A helical minibinder against a beetle BIR protein

The surface covered by this binder was helical, formed by a short stretch near the target's N terminus and a long stretch toward its C terminus. Leucines, isoleucines and phenylalanines lay there among charged and polar side chains. The target was the baculoviral IAP repeat-containing protein 5-like from Diorhabda. All structures and changes in binding described here were predicted, and none was measured.

Target sequence: MDTLKLFEESLLYFYEEVRVNTYKNWIFDNSSDCNVEKMAEAGFIFVGDEDEPDAVKCFFCNKHLDGWESTDNPWKEHLKHAPNCSFAKLETSQNNITLDQALKLRRDYLINILNAHFNDIDNELTNTLKKAKVQIKKS

Starting binder sequence: NKFKELLKRLKISFLIFFILFLELIDEIEESGNSSGGDEAKEEINEAFAIFDDFYRRFERLEKRIREALED

The two are predicted to dock like this:
Amino acid sequence: MDTLKLFEESLLYFYEEVRVNTYKNWIFDNSSDCNVEKMAEAGFIFVGDEDEPDAVKCFFCNKHLDGWESTDNPWKEHLKHAPNCSFAKLETSQNNITLDQALKLRRDYLINILNAHFNDIDNELTNTLKKAKVQIKKS
Amino acid sequence: NKFKELLKRLKISFLIFFILFLELIDEIEESGNSSGGDEAKEEINEAFAIFDDFYRRFERLEKRIREALED
């Protein structure tokens, strides 16, 4: 059940309105080029706190960005820092893409999610095996 | 134990992916019925190649976990 819930939560970030709802105490208002709506449109979710009030990450490629200025263009910053991200390459709202583009994005997103899950399991396995080898040597 | 938990997570993750993958294939097929089909067939072939790669990765990771359980 925890694994299913993690998949479901990851898939929800594909929806722009879900990404908007991640923002809490965002420091740029509607007059800014990097306001909440434009940040979410460009694929960013809020991961900050009081210490890092403008920290975001792309839901799709997991690129973390901070240090935003009110005149920053979210699409340009996304593509500049993550040039291989399929979502960043859209450079337009996901509401304006073709069905074919949407299906390819969904395919790539499923790949990214499964890779993340397999990498986590692989890392935990590797670390657990290292601890077991240390125990054997001490005995 | 930890290895049994990792094995369960691996199997569930792959099962969920497989279900979502099949749903995606169905949608690609439906899209292709509207547009003449050739692009959809190529996209489906690419998707199954990706699925096979993940299945191989699943098998390797499962084998490593099962070997750890035997120790």
């Amino acid at each position: 059940m925890d694994t299913l819930k993690l998949f479901e939560e990851s898939l929800l970030y594909f929806y722009e309105e879900v990404r908007v709802n991640t923002y809490k105490n965002w420091i740029f208002d509607n007059s800014s080029d990097c306001n909440v709506e434009k940040m979410a449109e460009a694929g960013f979710i809020f991961v900050g706190d009081e210490d890092e009030p403008d920290a975001v990450k792309c839901f799709f490629c997991n690129k973390h960005l901070d240090g935003w200025e009110s005149t920053d263009n979210p699409w340009k910053e996304h593509l500049k820092h993550a040039p291989n991200c399929s979502f960043a390459k859209l450079e337009t709202s996901q509401n304006n893409i073709t069905l074919d583009q949407a299906l390819k994005l969904r395919r790539d997103y499923l790949i990214n999610i499964l890779n993340a899950h397999f990498n986590d399991i692989d890392n935990e396995l590797t670390n657990t095996l290292k601890k077991a080898k240390v125990q054997i040597k001490k005995s | 134990n930890k290895f049994k938990e990792l094995l369960k997570r691996l199997k569930i993750s792959f099962l969920i992916f497989f279900i979502l993958f099949l749903e995606l294939i169905d949608e690609i097929e439906e899209s292709g019925n509207s547009s003449g089909g050739d692009e959809a067939k190529e996209e489906i072939n690419e998707a199954f190649a990706i699925f096979d790669d993940f299945y191989r990765r699943f098998e390797r990771l499962e084998k490593r976990i099962r070997e750890a359980l035997e120790d």

The binder had 71 residues and presented two helices to the target. Below, mutations are always in the binder, residues numbered 99 or higher always belong to the target, and lower-numbered target residues are identified as such. Each candidate was made from, and compared with, the best design so far, called the parent.

The first candidate, containing Ile16 to Phe, Glu23 to Tyr and Phe54 to Trp, was predicted to bind far more loosely. Ile16 had rested against the target's Thr3, Leu4 and Phe7, Glu23 had grazed Arg106, and Phe54 had covered Ile111, Leu114, Asn115 and Phe118. The variant could not be placed reliably. Larger rings may have crowded the interface, but no single mutation could be blamed.

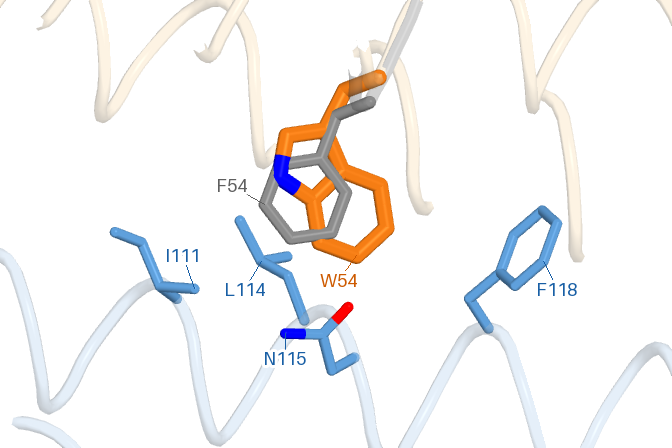
Phe54 to Trp near Ile111, Leu114, Asn115 and Phe118, with the old side chain gray, the new one orange and target residues blue. Throughout, dashed lines are the polar contacts of just the one model drawn; some don't hold up in repeat predictions, and the text doesn't count them.

What Arg64 to Asn did to predicted binding was essentially nothing. In the second helix, arginine had formed a salt bridge with Asp122 and leaned on Leu125, whereas the short, neutral asparagine only brushed Leu125. That ion pair was apparently dispensable, as is common where water competes for the charges.

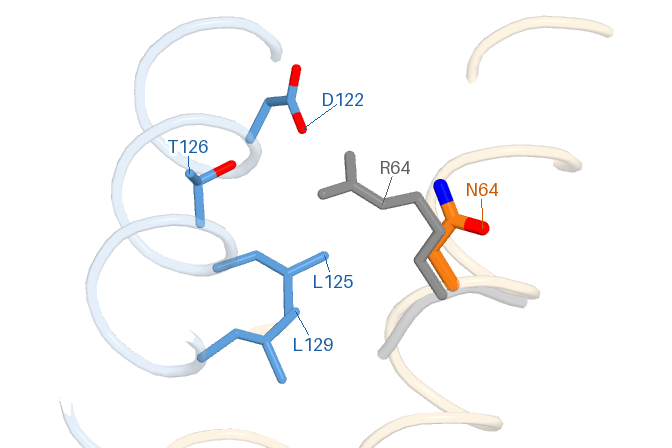
Arg64 to Asn near Asp122 and Leu125.

With Glu43 to Gln, modelled binding was preserved. Glutamate had sat close to the like charge of Asp100. Glutamine hydrogen-bonded to that aspartate and still lay against Lys104. The chemistry looked more comfortable, but it brought no clear gain, and the parent stayed.

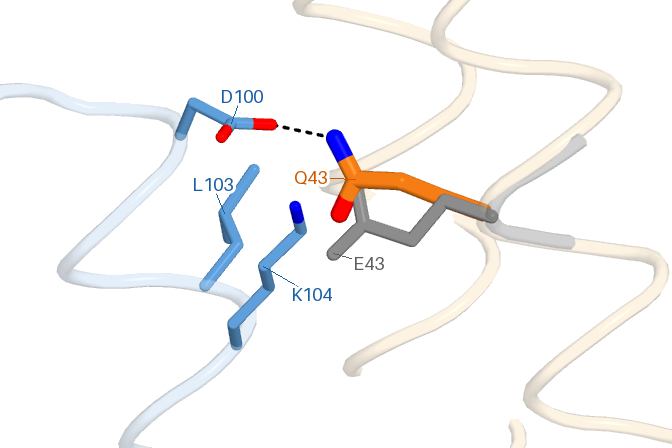
Glu43 to Gln near Asp100 and Lys104.

Phe21 to Met, in the first helix, was predicted to render the binder more potent. The ring had scarcely reached Leu110, while methionine settled against both Leu110 and Arg107. Its flexible chain probably fitted where a rigid ring could not. Although binder Leu20 lost touch with target Leu11, and binder Arg57 lost its hydrogen bond to Asn119, this candidate became the parent.

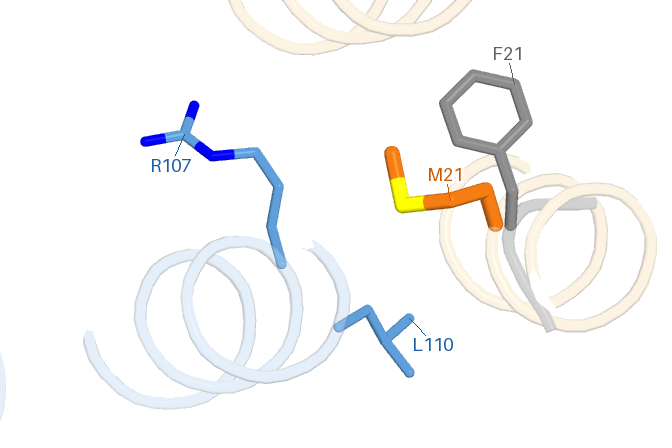
Phe21 to Met near Arg107 and Leu110.

In this binder, Arg9 to Phe, Glu27 to Trp and Ala68 to Val together sharply reduced computed binding, and no dependable complex emerged. Arg9 had lain on Ile121 and paired with Glu124, Glu27 had paired with Arg106, and Ala68 had just reached Leu129. Trading charged partners for aromatic rings was a plausible cause, though the mutations were not separated.

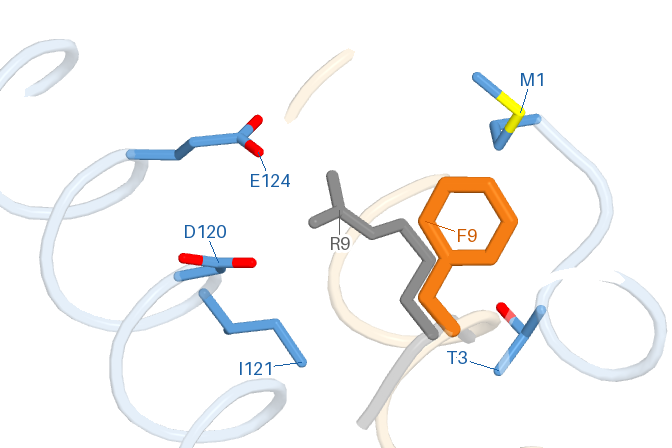
Arg9 to Phe near Asp120, Ile121 and Glu124.

Leu6 to Glu strongly disfavored complex formation in the prediction. Leucine had nestled among Ile121, Glu124 and Leu125, and the mutant had no trustworthy placement. Glutamate would bring a charge against greasy side chains and next to another acid, so this position probably needed to be hydrophobic.

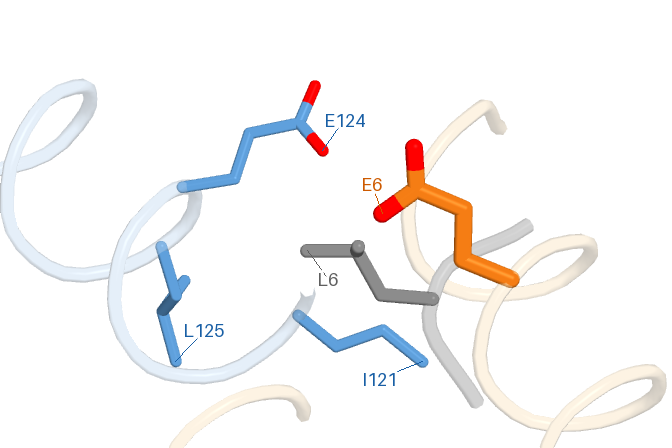
Leu6 to Glu near Ile121, Glu124 and Leu125.

The sequence containing Leu10 to Lys, Ile16 to Gly and Leu24 to Ile was expected to bind much more loosely, and its position on the target was unresolved. Leu10 had contacted Phe118 and Ile121, Ile16 the target's N-terminal helix, and Leu24 the group of Leu103, Arg106 and Arg107. A charge on a nonpolar patch, a helix-weakening glycine and altered branching could each have contributed.

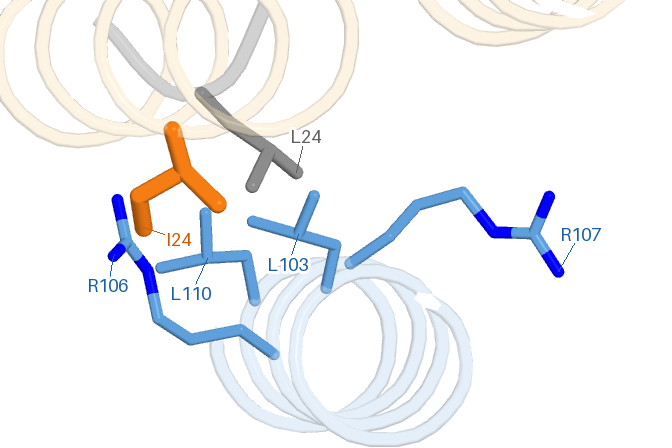
Leu24 to Ile near Leu103, Arg106, Arg107 and Leu110.

The effect of Leu6 to Ser, Ser13 to Val and Leu24 to Ile was a steep fall in predicted binding, again without a credible complex. Valine could not keep the side-chain hydrogen bond from Ser13 to His117, and serine offered little to Ile121 and Leu125. This agreed with a hydrophobic requirement at position 6, without isolating it.

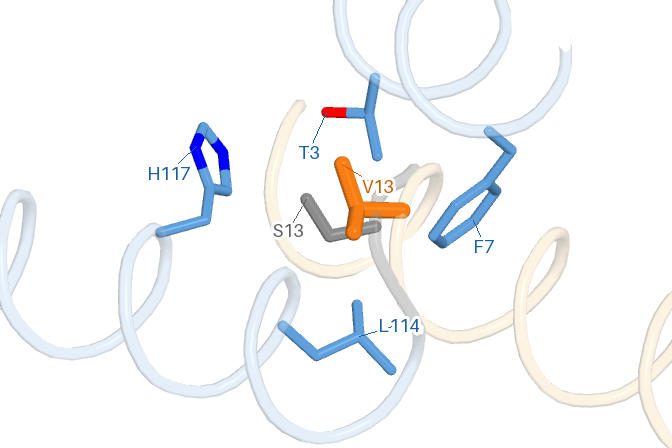
Ser13 to Val near His117, Leu114 and the target's Thr3 and Phe7.

With Leu20 to His, Glu43 to Ile and Phe54 to Gln, modelled binding was enhanced. His20 kept Leu110 and exchanged target Phe7 for target Leu11. Ile43 lay against Asp100 and Lys104, removing the repulsion with the former but also a salt bridge with the latter. Gln54 retained only Leu114 from the ring's broad footprint.

Meanwhile, binder Phe14 reached Leu114, and binder Phe17 gained Ile111 and target Phe7, though the binder's Leu24, Phe58 and Leu61 each gave up some packing. Less bulk at 54 may have let the first helix's rings settle in, but the credit belonged to the set. All three mutations were carried forward in the new parent.

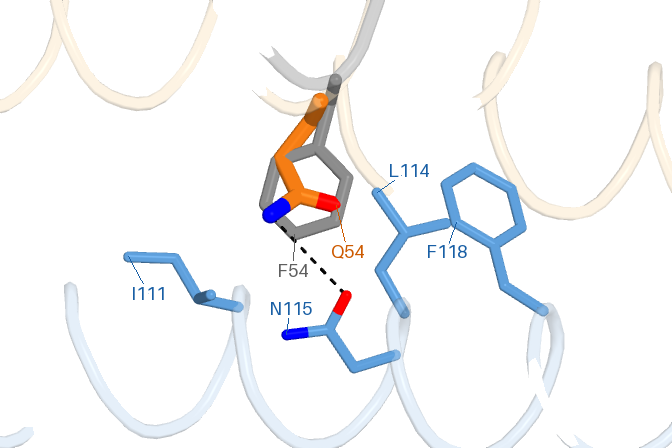
Phe54 to Gln near Ile111, Leu114, Asn115 and Phe118.

Ser35 to Leu left the binder about equally potent in the prediction. Serine, at the end of the first helix, had made no lasting contact. Leucine reached Leu99, Asp100 and Leu103, while binder Ile43 lost Asp100. Extra packing at this end brought no net benefit, and the mutation was not kept.

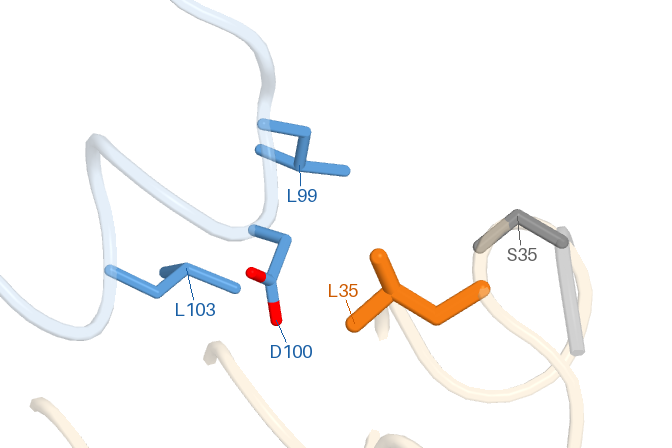
Ser35 to Leu near Leu99, Asp100 and Leu103.

Together, Glu46 to Asn, Arg57 to Lys and Ile65 to Leu did not appreciably alter computed binding. Asn46 gave up the salt bridge with Arg107. The parent's Arg57 had hydrogen-bonded to Asn115 and Asn119 while lying on Phe118, and lysine kept all but the Asn119 bond. Leu65 covered Leu125 as isoleucine had. New packing by the binder's Lys2 on Thr128 and Leu61 on Ile121 may have offset the losses.

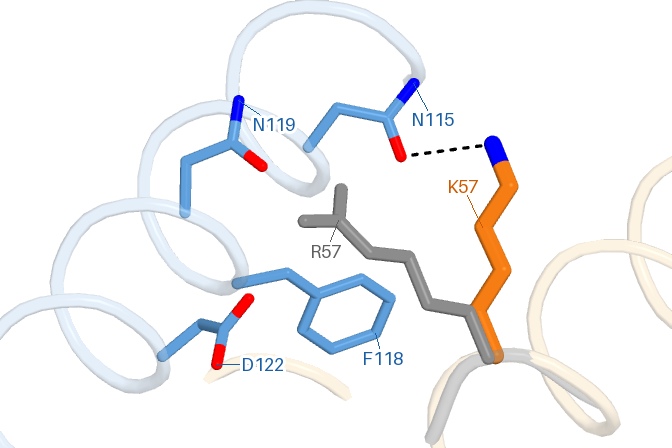
Arg57 to Lys near Asn115, Phe118, Asn119 and Asp122.

Ala47 to Phe likely left complex formation unaffected, according to the model. Alanine had hardly met Arg107, and the ring now rested on it. There was apparently room for bulk here but little reward for it, so the parent remained.

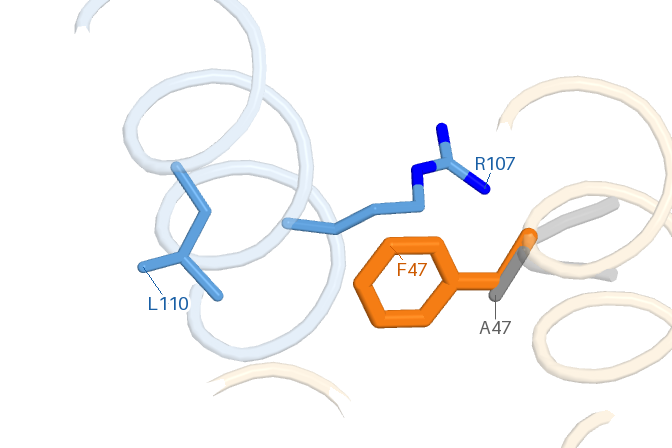
Ala47 to Phe near Arg107 and Leu110.

The sequence containing Arg9 to Tyr, Ile12 to His and Ile65 to Phe was predicted to bind far more loosely, with no reliable arrangement on the target. Tyrosine could not supply the salt bridge to Glu124, and rings replaced the isoleucines that had touched target Thr3 and Leu125. Both candidates with an aromatic at 9 had thus fared badly, but each carried other mutations.

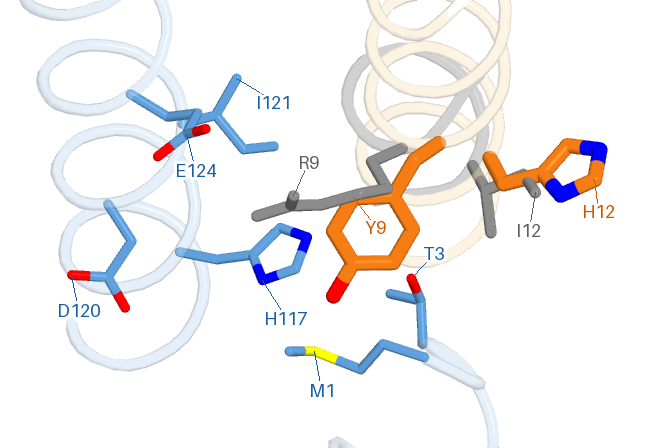
Arg9 to Tyr and Ile12 to His near the target's Thr3, His117, Ile121 and Glu124.

What Arg57 to Lys did on its own was reduce predicted binding greatly. Lysine left Asn115, Phe118 and Asn119 and formed a salt bridge with Asp122. Arginine's flat, branched head may have held that patch more dependably. Yet the same lysine had been tolerated alongside Asn46 and Leu65, and the contacts did not explain why the context mattered so much.

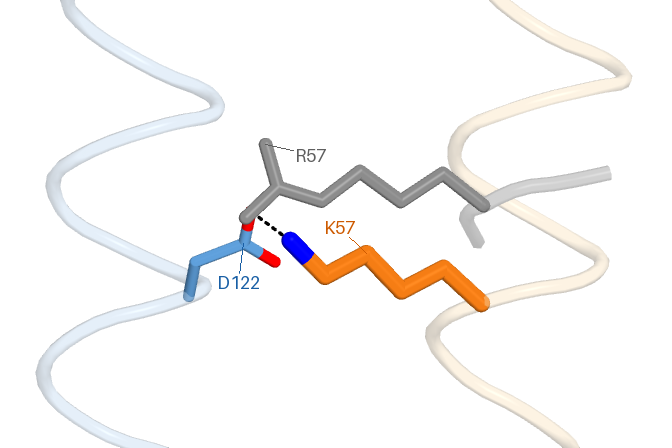
Arg57 to Lys near Asp122.

With Ile50 to Val, modelled binding was preserved. The shorter side chain in the second helix stayed on Ile111 but no longer reached Arg107, suggesting that the latter contact contributed little. The parent was retained.

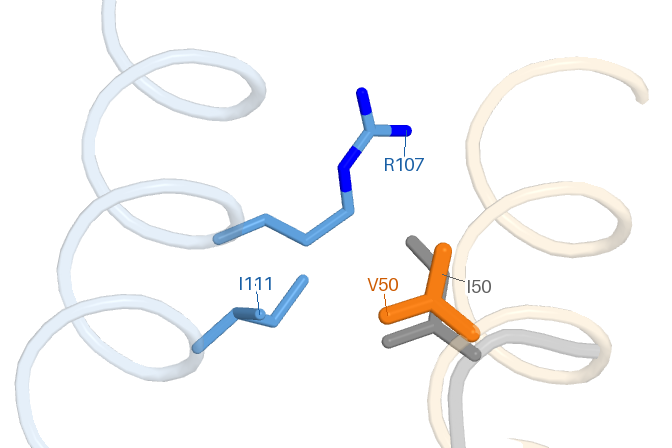
Ile50 to Val near Arg107 and Ile111.

Glu46 to Lys was expected to leave the binder about as potent as the parent. The salt bridge with Arg107 gave way to simple packing against it. Tolerance of a full charge reversal, like the earlier result with asparagine, suggested that this ion pair mattered little.

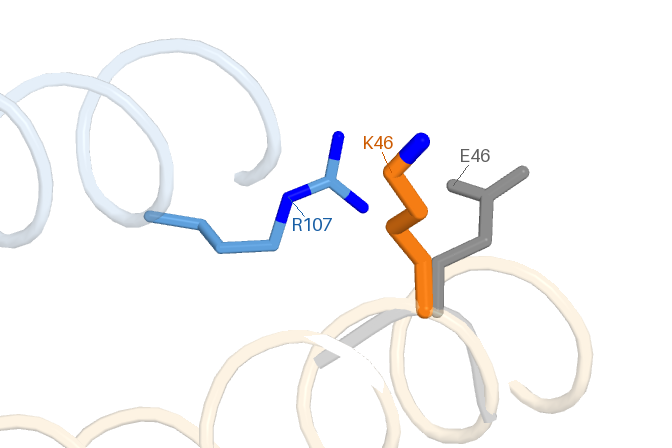
Glu46 to Lys near Arg107.

In this binder, His20 to Leu, Met21 to Leu and Arg57 to Glu reduced computed binding. Leu20 added target Phe7 to its neighbors, but binder Phe17 lost that same partner. Leu21 left Arg107 and only skimmed Leu110, while Glu57 stayed on Phe118 without bonding to either asparagine. The changes at 21 and 57 fitted earlier results, although their shares of the loss were unknown.

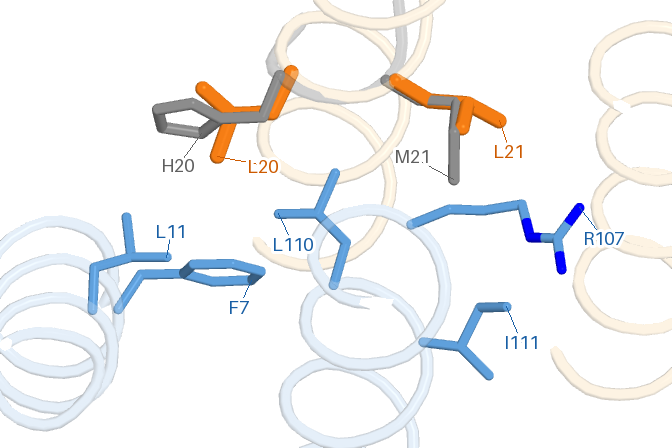
His20 to Leu and Met21 to Leu near the target's Phe7, Leu11, Arg107 and Leu110.

Ile28 to Phe was predicted to disfavor complex formation strongly. Isoleucine had touched Leu103. The ring added Lys104, and the binder shifted on the target. Its Leu24 and Glu27 gained Leu103 and its Asn33 bonded to Asp100, but farther along its Phe14 lost Leu114 and its Phe3 lost Leu129. Bulk at one end seemed to have levered the long helix away from distant hydrophobic partners.

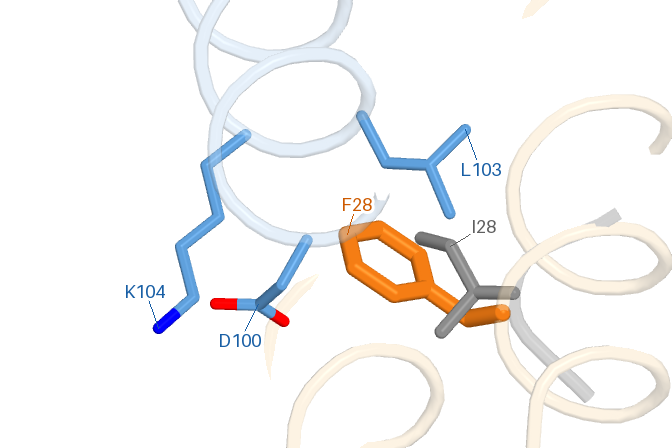
Ile28 to Phe near Asp100, Leu103 and Lys104.

The best design overall therefore combined Phe21 to Met with Leu20 to His, Glu43 to Ile and Phe54 to Gln. It was predicted to bind far better than the start, with a confidently modelled interface.

Final binder sequence: NKFKELLKRLKISFLIFFIHMLELIDEIEESGNSSGGDEAKEIINEAFAIFDDQYRRFERLEKRIREALED

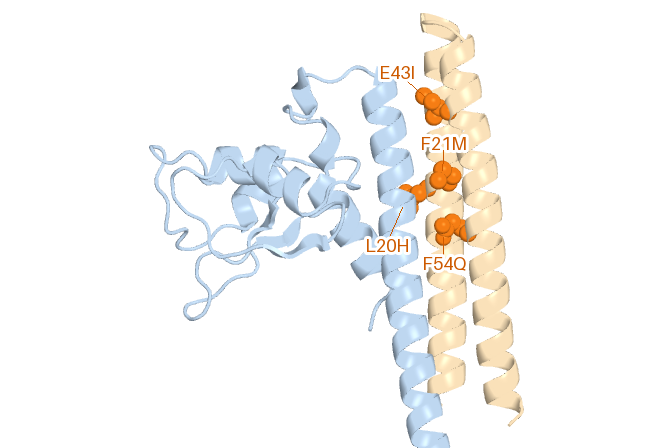
The final complex, with the target pale blue, the binder pale orange and side chains that differ from the start as orange spheres.

The predictions favored a long hydrophobic stripe on the binder's first helix, with Phe3, Leu6 and Leu10 covering the target from Phe118 to Leu129, Phe14 and Phe17 meeting Leu114, and Ile16 against the target's N-terminal helix. Position 21 did best with flexible methionine, and position 28 with isoleucine in preference to a ring. His20, Ile43 and Gln54 were favored as a group. Among the binder's polar residues, Arg57 was the safest choice opposite Asn115 and Asn119, while Arg9, Ser13 and Glu27 seemed worth keeping, on evidence from combined mutations only.

Binder positions 35, 46, 47, 50 and 64 tolerated the changes tried, without predicted gain. The predictions argued against an acid at 6, extra bulk at 28 and several new aromatic rings at once. They favored side chains that let the whole helix stay seated over those that merely added a local contact.